Reshaping a nanobody against a VOC domain protein

The surface covered by the nanobody was mostly beta strand, a patch of aromatic and aliphatic side chains bordered by charged residues, loops and the C-terminal tail. It belonged to a VOC domain-containing protein from Microbacteriaceae. All structures and outcomes here were computed predictions, and none came from an assay.

Target sequence: MKPTYIYLPTDDLARSSRYYRETLGLEEAWREGDDTVAFAVPGGGLQLMLSTAPGAQGVMYLVPSVQQFLDSRHAITVVSPPEAIPGGVVVGLEDVSGNAFYVFDQVDPEAPAGS

Starting nanobody: QVQLQESGGGLVQAGGSLRLSCAASGTLSDLNVRGWYRQAPGKEREFVATIIDDDFPGYADSVKGRFTISRDNAKNTVYLQMNSLKPEDTAVYYCAVRVGPFSSRVYWGQGTQVTVSS

A model of the two together, with the target as the first chain:
């Protein structure tokens, strides 16, 4: 599993985006609609994902398959059921101390809608 | 903005091999999702292979074991090694880059023709 994002929930995306861009000086990497903005972190490899979607702050890990990840492990607490994302699936999890984290995959046999 | 250019297509006999390249220009993130898609005449564009950040390739069932996707971050290039080619692999092959795993924005190349003779 590979850490790729830190999920950062916000009630006010515009205000949070200004903070990360203007106060912290981070570069915006991409955005999706009016509800999600990602920022690059110095050193590369991982980004911050600001979003108005519900959920706790946590690390987002890329795995080969969310289904295989869940099937191959016991004592995993699921706090958000699997949901579709572009080209894959994401699931919200919780460790034994109540810390949220996420795993997602990108196993998409279909072409993305685009152009 | 990102521009993508495919190369390496051509005519090859069944059982042969080709290696496609996709060079990107412009600023890309290490977390861009890069892929290959193909479109045969009269058919919809279909997924072939995808790769995220070096270590997570995915393949369509029809190409598993025959095709290999890879990337060279220093050259900003992704490759598709196609072995054991079949006539049904004949198509225009497109390179695509999704901006991030959770983004719906995609950049497409212009395509390169692959023709596999029987």
């Amino acid at each position: 599993m590979k850490p790729t994002y830190i999920y950062l929930p916000t009630d006010d995306l515009a205000r949070s985006s200004r903070y990360y861009r203007e106060t912290l000086g981070l570069e915006e990497a991409w955005r999706e609609g009016d509800d999600t903005v990602a920022f690059a972190v110095p050193g590369g490899g991982l980004q911050l994902m600001l979003s108005t979607a519900p959920g706790a702050q946590g690390v987002m890990y890329l795995v080969p398959s969310v289904q295989q990840f869940l099937d191959s492990r016991h004592a995993i607490t699921v706090v958000s059921p699997p949901e579709a994302i572009p080209g894959g699936v994401v699931v919200g999890l919780e460790d034994v101390s109540g810390n949220a984290f996420y795993v997602f995959d990108q196993v998409d046999p279909e072409a993305p809608a685009g152009s | 903005q990102v521009q993508l250019q495919e190369s390496g297509g051509g005519l090859v006999q069944a059982g042969g091999s080709l290696r496609l390249s996709c060079a990107a220009s412009g600023t890309l993130s290490d977390l861009n999702v890069r892929g290959w898609y193909r479109q045969a005449p009269g058919k919809e564009r279909e997924f072939v292979a995808t790769i995220i950040d070096d270590d997570f390739p995915g393949y369509a069932d029809s190409v598993k074991g025959r095709f290999t996707i890879s990337r060279d971050n220093a050259k900003n290039t992704v490759y598709l090694q196609m072995n054991s080619l079949k006539p049904e692999d004949t198509a225009v092959y497109y390179c695509a880059v999704r901006v991030g795993p959770f983004s719906s924005r995609v950049y497409w190349g212009q395509g390169t023709q692959v023709t596999v003779s029987s």

Numbering ran sequentially along each chain, without an antibody scheme. At the start, the binder's CDR3 lay on the patch around target Y5, W30 and F104, CDR2 near target K2 and L62, and CDR1 beside target Q47, while the framework met the tail.

Step 1 made the replacements S29->D in CDR1 and G58->Y in CDR2. The serine had hydrogen-bonded to target Q47, and the glycine had no lasting partner. The variant came out ahead in the prediction and became the current lead. D29 only grazed target Q47, but Y58 bonded to the backbone of target V63 and rested against P64, Q106 and V107. The ring plausibly filled unused space, though neither replacement was tested alone.

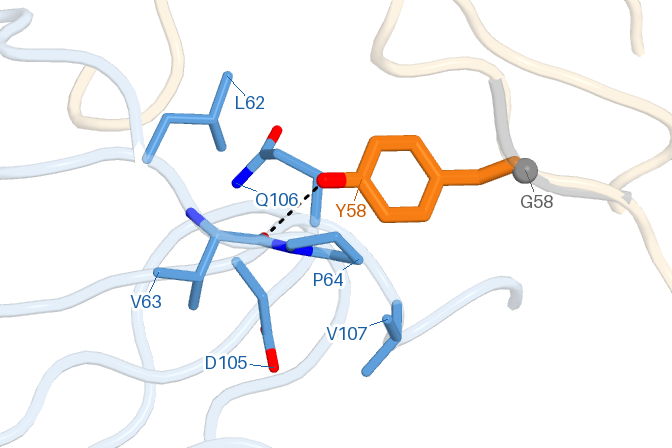
G58->Y near target V63, P64, Q106 and V107, with the old side chain gray, the new one orange and target residues blue. The close-ups each come from a single predicted structure, whose polar contacts are dashed; some don't hold up in repeat predictions, and the text doesn't count them.

Step 2 paired R34->M, at a CDR1 position without steady contact, with S103->Y in CDR3, where serine touched target W30. The predicted loss was large. The binder shifted, and Y103 lay against target T4, L62 and F104, suggesting a poorer seating of the loop.

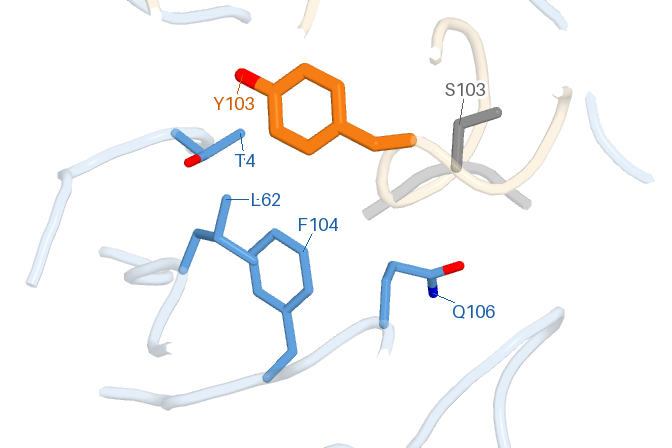
S103->Y near target T4, L62 and F104, with the old binder laid onto the new pose.

Step 3 tried P101->V and F102->L in CDR3. The proline had touched target Y5, F104 and Q106, while the phenylalanine sat in a pocket of target Y5, W30, M49, M60, I85, V90 and F104. The pair scored far below the current lead. V101 retained target Y5 and F104, but L102 reached only W30, M49 and I85, probably underfilling the pocket.

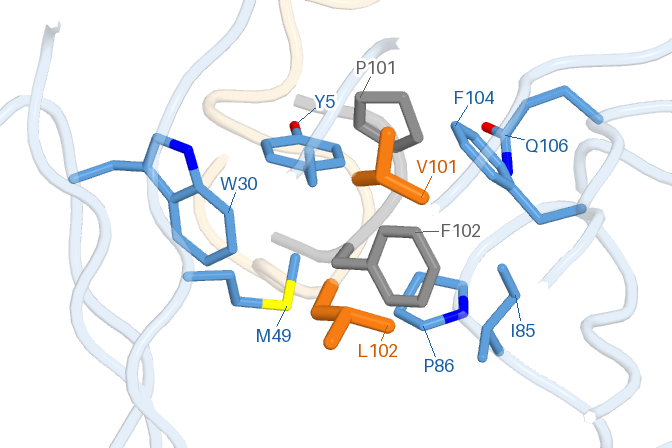
F102->L and P101->V among target Y5, W30, M49, I85 and F104.

Step 4 combined R98->I and S103->T in CDR3. The arginine had hydrogen-bonded to target Q106 and the P86 backbone, and the serine touched target W30. By the model, binding became much less likely. The binder moved, with I98 against target Q106 and P109 and T103 bonded to target E32. Isoleucine's side chain cannot form the arginine's bonds, which may have positioned the loop.

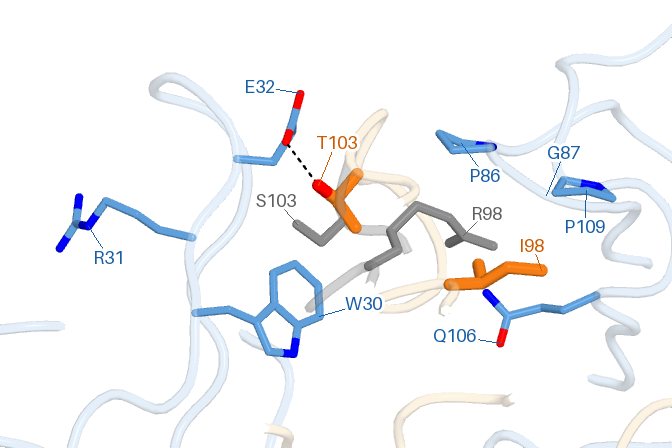
R98->I and S103->T with target W30, E32, P86, Q106 and P109.

Step 5 introduced D53->Y in CDR2 and V99->I in CDR3. The aspartate had formed a salt bridge with target K2, and the valine leaned on target W30. This brought a predicted gain, and both replacements were kept. I99 stayed on W30, while Y53 lay against target K2, G45 and L62 and hydrogen-bonded to T4 and the G45 backbone. That broader fit may have outweighed the lost charge pair.

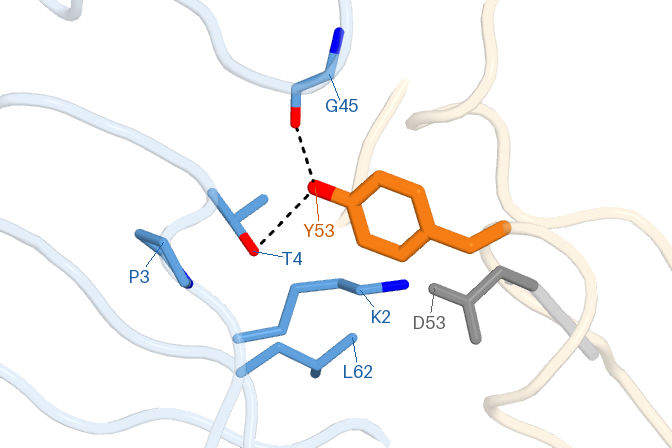
D53->Y beside target K2, T4, G45 and L62.

Step 6 made V33->P in CDR1, with F56->D and Y58->L in CDR2. The valine had brushed target Q106, F56 covered target K2, L62, V63 and P64, and Y58 held target V63, P64, Q106 and V107. The variant came out far behind in the prediction. It could not be placed reliably, so damage from removing two rings was only a plausible guess.

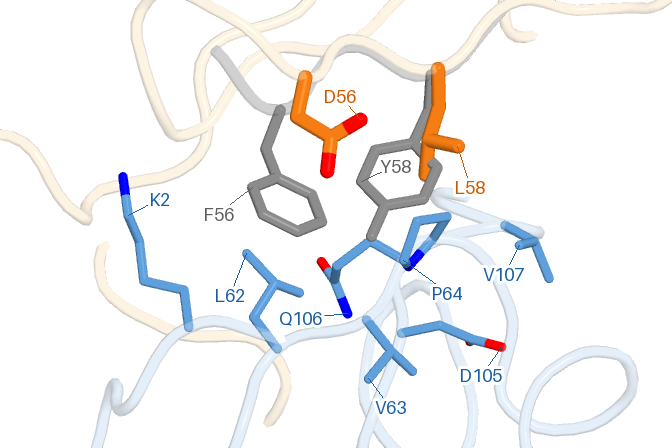
Y58->L and F56->D near target L62, P64 and V107, with the variant laid onto the earlier pose.

Step 7 tested F56->Y, at the ring covering target K2 and L62 to P64, and P101->I, at the proline on target Y5, F104 and Q106. A large predicted loss followed. Y56 left target K2, I101 reached target W30, M49 and I85, and binder Y58 lost its backbone bond. The isoleucine may have crowded the pocket used by binder F102.

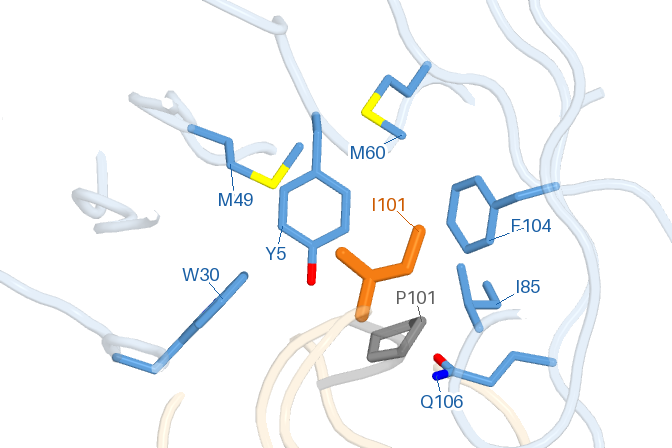
P101->I among target Y5, W30, M49, I85 and F104.

Step 8 joined P57->I, at a CDR2 position without a steady partner, to S104->R in CDR3, where serine bonded to target E32 through backbone and side chain. It scored far below the current lead. R104 formed a salt bridge with E32, but binder Y53 and Y58 lost hydrogen bonds. Perhaps the proline's stiffness had kept CDR2 in shape.

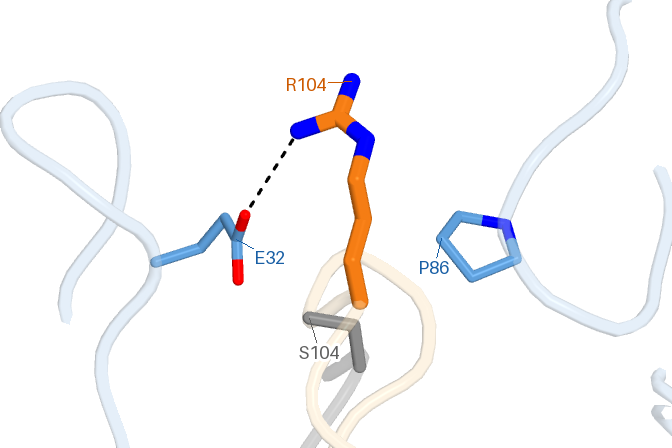
S104->R beside target E32 and P86.

Step 9 combined F56->Y, again at the ring on target K2 and L62 to P64, with G100->K, where the CDR3 glycine skimmed target Y5. The variant was much less likely to bind, by the model. In a shifted pose, Y56 bonded to the backbone of target M1 and K2, and K100 met target W30. Either the added hydroxyl or the lysine's bulk could have displaced the binder.

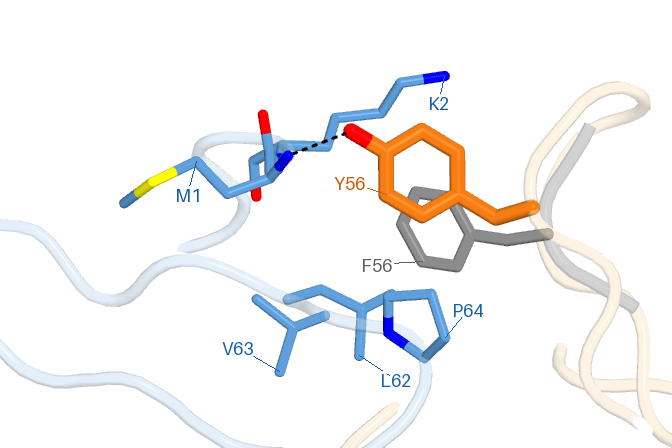
F56->Y with target M1, K2, L62 and P64.

Step 10 made N32->S and R34->M, at CDR1 positions lacking steady contacts, and S103->Y, at the serine on target W30. It scored above the current lead, and all three were carried forward. S32 and M34 found no partners, Y103 lay against target W30 and R31, and binder D29 gained contact with target G44 and a bond to the G45 backbone. Two of these replacements had fared badly in step 2, so their effect apparently depended on S32, on Y53 and I99, or on some combination.

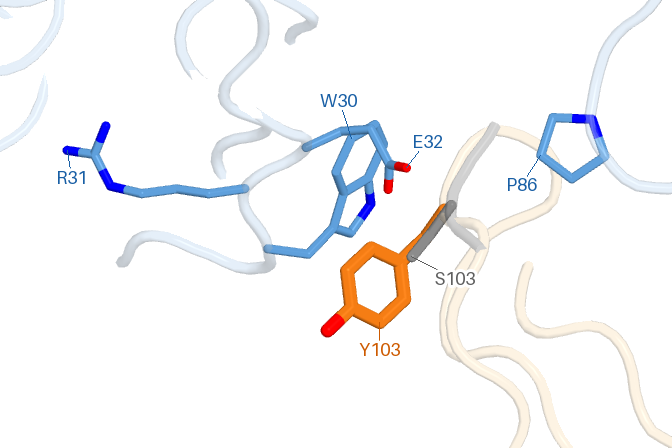
S103->Y beside target W30, R31 and E32.

Step 11 tried P101->Y and F102->L, where proline met target Y5, F104 and Q106 and phenylalanine filled the pocket. The predicted loss was large. The binder shifted, Y101 took over much of the pocket, and L102 ended up against target E32. Placing leucine beside a carboxylate was probably a poor exchange.

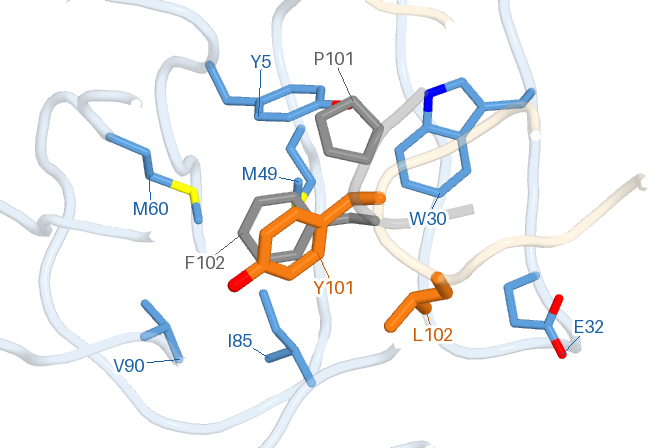
P101->Y and F102->L with target Y5, W30, E32 and M49.

Step 12 paired F56->E with F102->L, changing the rings on target L62 and P64 and in the pocket. It came out far behind in the prediction. No dependable pose emerged, although losing aromatic surface in two loops was a reasonable suspect.

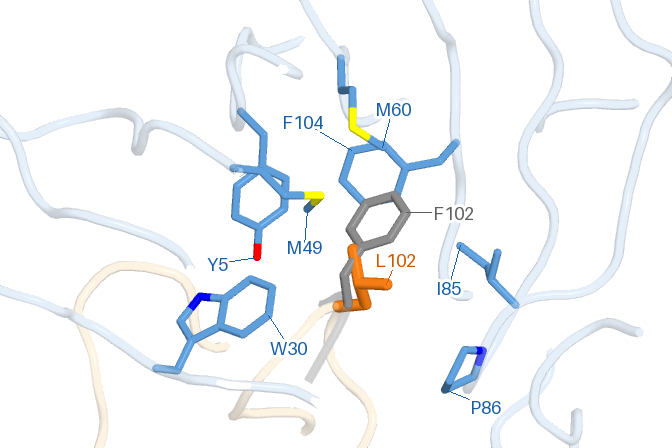
F102->L with target Y5, W30, M49, I85 and F104.

Step 13 made L31->T and Y53->D. The CDR1 leucine had touched target T4, Y5, L46 and Q47, and the tyrosine target K2, T4, G45 and L62. The model rated binding much less likely. T31 kept only target T4, D53 recovered the salt bridge to target K2, and binder D29 let go of target G44 and G45. The smaller side chains seemingly left this edge poorly covered.

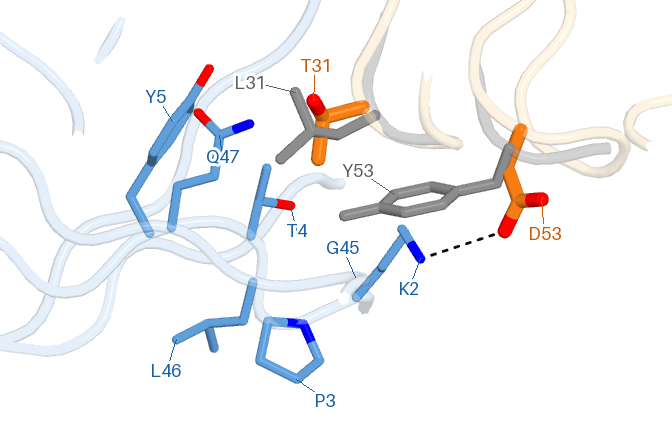
Y53->D and L31->T near target K2, T4, Y5, G45 and Q47.

Step 14 introduced F102->G, Y103->Q and S104->K, at residues that respectively met the target's pocket, W30 and R31, and E32. It scored far below the current lead. Q103 and K104 stayed near those partners, but G102 made only glancing contacts. The emptied pocket was the likeliest cause.

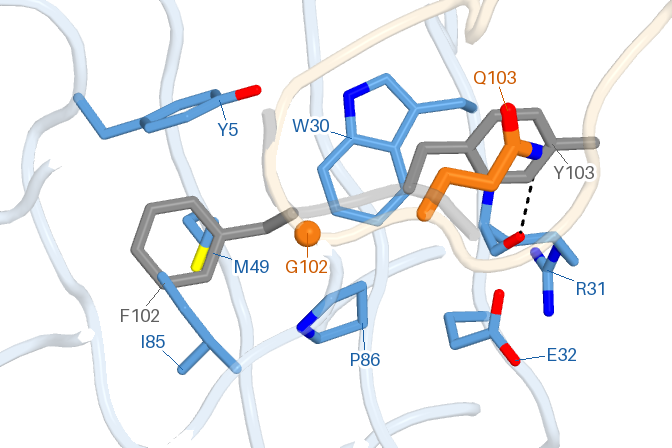
F102->G and Y103->Q with target Y5, W30, R31 and M49.

Step 15 combined T50->I and Y58->F in CDR2. The threonine had grazed target Q106, and the tyrosine bonded to the target's V63 backbone. The result was a large predicted loss. With no trustworthy pose, the missing hydroxyl and the bulkier isoleucine both remained possible explanations.

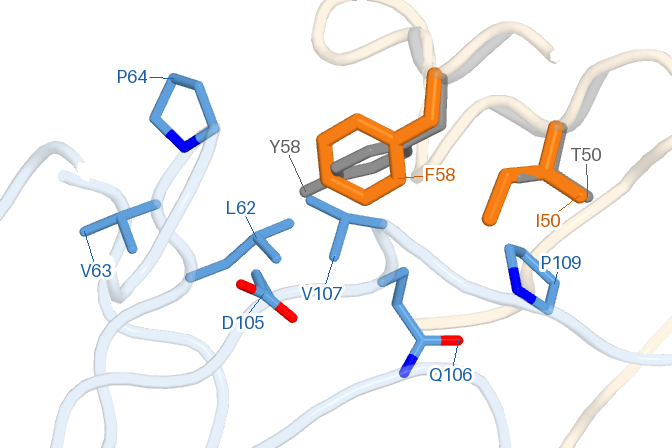
Y58->F and T50->I near target V63, Q106 and V107, with the variant laid onto the earlier pose.

Step 16 tested Y103->T and S104->E, where tyrosine lay on target W30 and R31 and serine bonded to target E32. The variant came out about level in the prediction, and the current lead stayed. T103 still touched W30, and E104 kept the backbone bond to E32 despite the like charges. That bond needs no particular side chain, which may explain the tolerance.

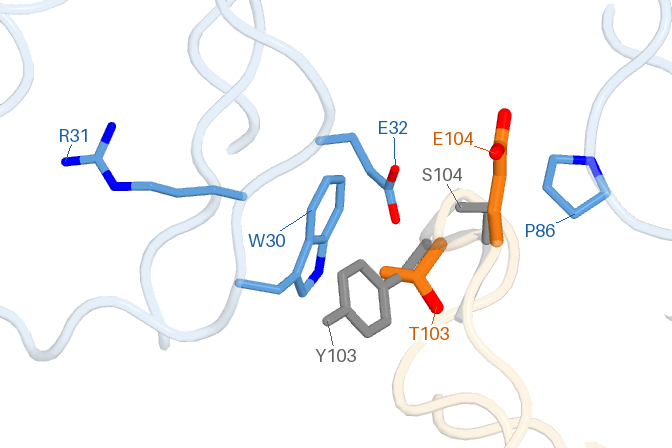
Y103->T and S104->E beside target W30, R31 and E32.

Step 17 made Y53->D and Y58->N, replacing tyrosines on the target's K2 and G45 edge and its P64 and V107 region. It scored below the current lead. D53 paired with target K2, and N58 bonded to the backbone of target Q106 and V107. These polar contacts perhaps repaid only part of the lost ring packing.

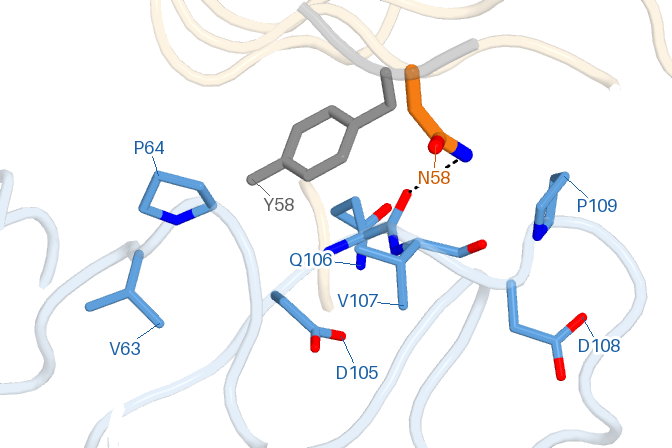
Y58->N near target V63, P64, Q106 and V107.

Step 18 brought together Y58->V, P101->I and S104->D, at residues whose target partners included V63, Y5 and E32 respectively. Binding was much less likely, by the model. The placement was too uncertain for contacts to explain why.

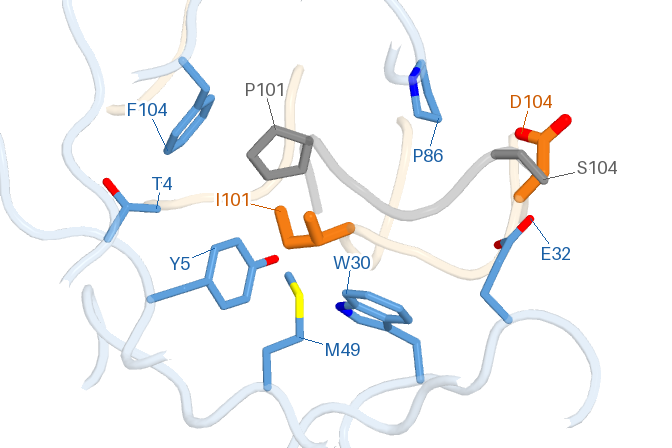
P101->I and S104->D near target Y5, E32 and F104, with the variant laid onto the earlier pose.

Step 19 tried I99->R, at the isoleucine on target W30, and F102->A in the pocket. It came out behind in the prediction. R99 stayed on W30, while A102 made only a backbone bond to target Q106. Lost pocket packing probably mattered, though the contacts did not explain why this loss was milder than with the other replacements of F102.

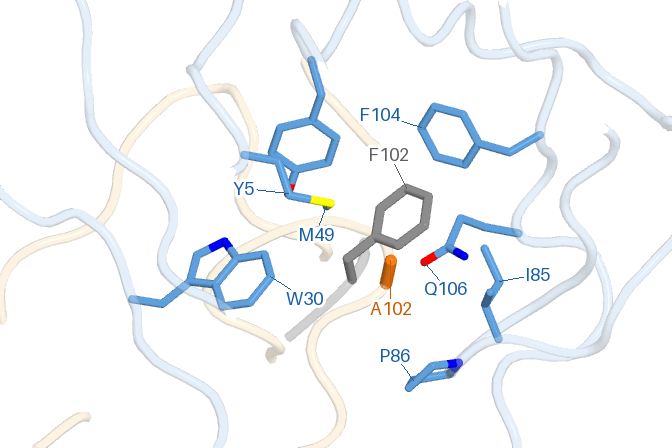
F102->A among target Y5, W30, M49, F104 and Q106.

The best design was the lead from step 10, carrying S29->D, N32->S, R34->M, D53->Y, G58->Y, V99->I and S103->Y. It came out far ahead of the start in the prediction, with a confidently modelled interface.

Final nanobody: QVQLQESGGGLVQAGGSLRLSCAASGTLDDLSVMGWYRQAPGKEREFVATIIYDDFPYYADSVKGRFTISRDNAKNTVYLQMNSLKPEDTAVYYCAVRIGPFYSRVYWGQGTQVTVSS

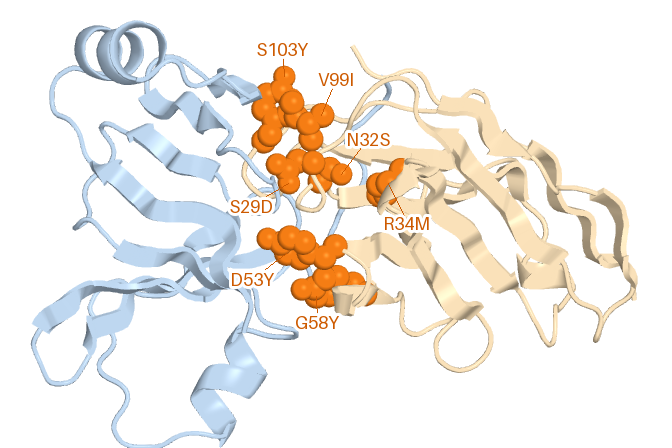
The final complex, with the target pale blue, the binder pale orange and side chains that differ from the start as orange spheres.

Because replacements always came in groups, the preferences at single positions remained inferences. In the binder's CDR3, the predictions favored phenylalanine at 102 to fill the hydrophobic pocket, glycine and proline at 100 and 101, an aliphatic residue at 99 against target W30, and arginine at 98 to bond with target Q106. In CDR2 they favored phenylalanine at 56, proline at 57, and tyrosines at 53 and 58 that both packed and hydrogen-bonded. Leucine at binder position 31 covered the edge by target T4 and Y5, while binder positions 103 and 104 allowed some variety, depending on their surroundings. The predictions went against shrinking the rings at 53, 56, 58 or 102, adding bulk at 100 or 101, and giving up broad packing for a salt bridge.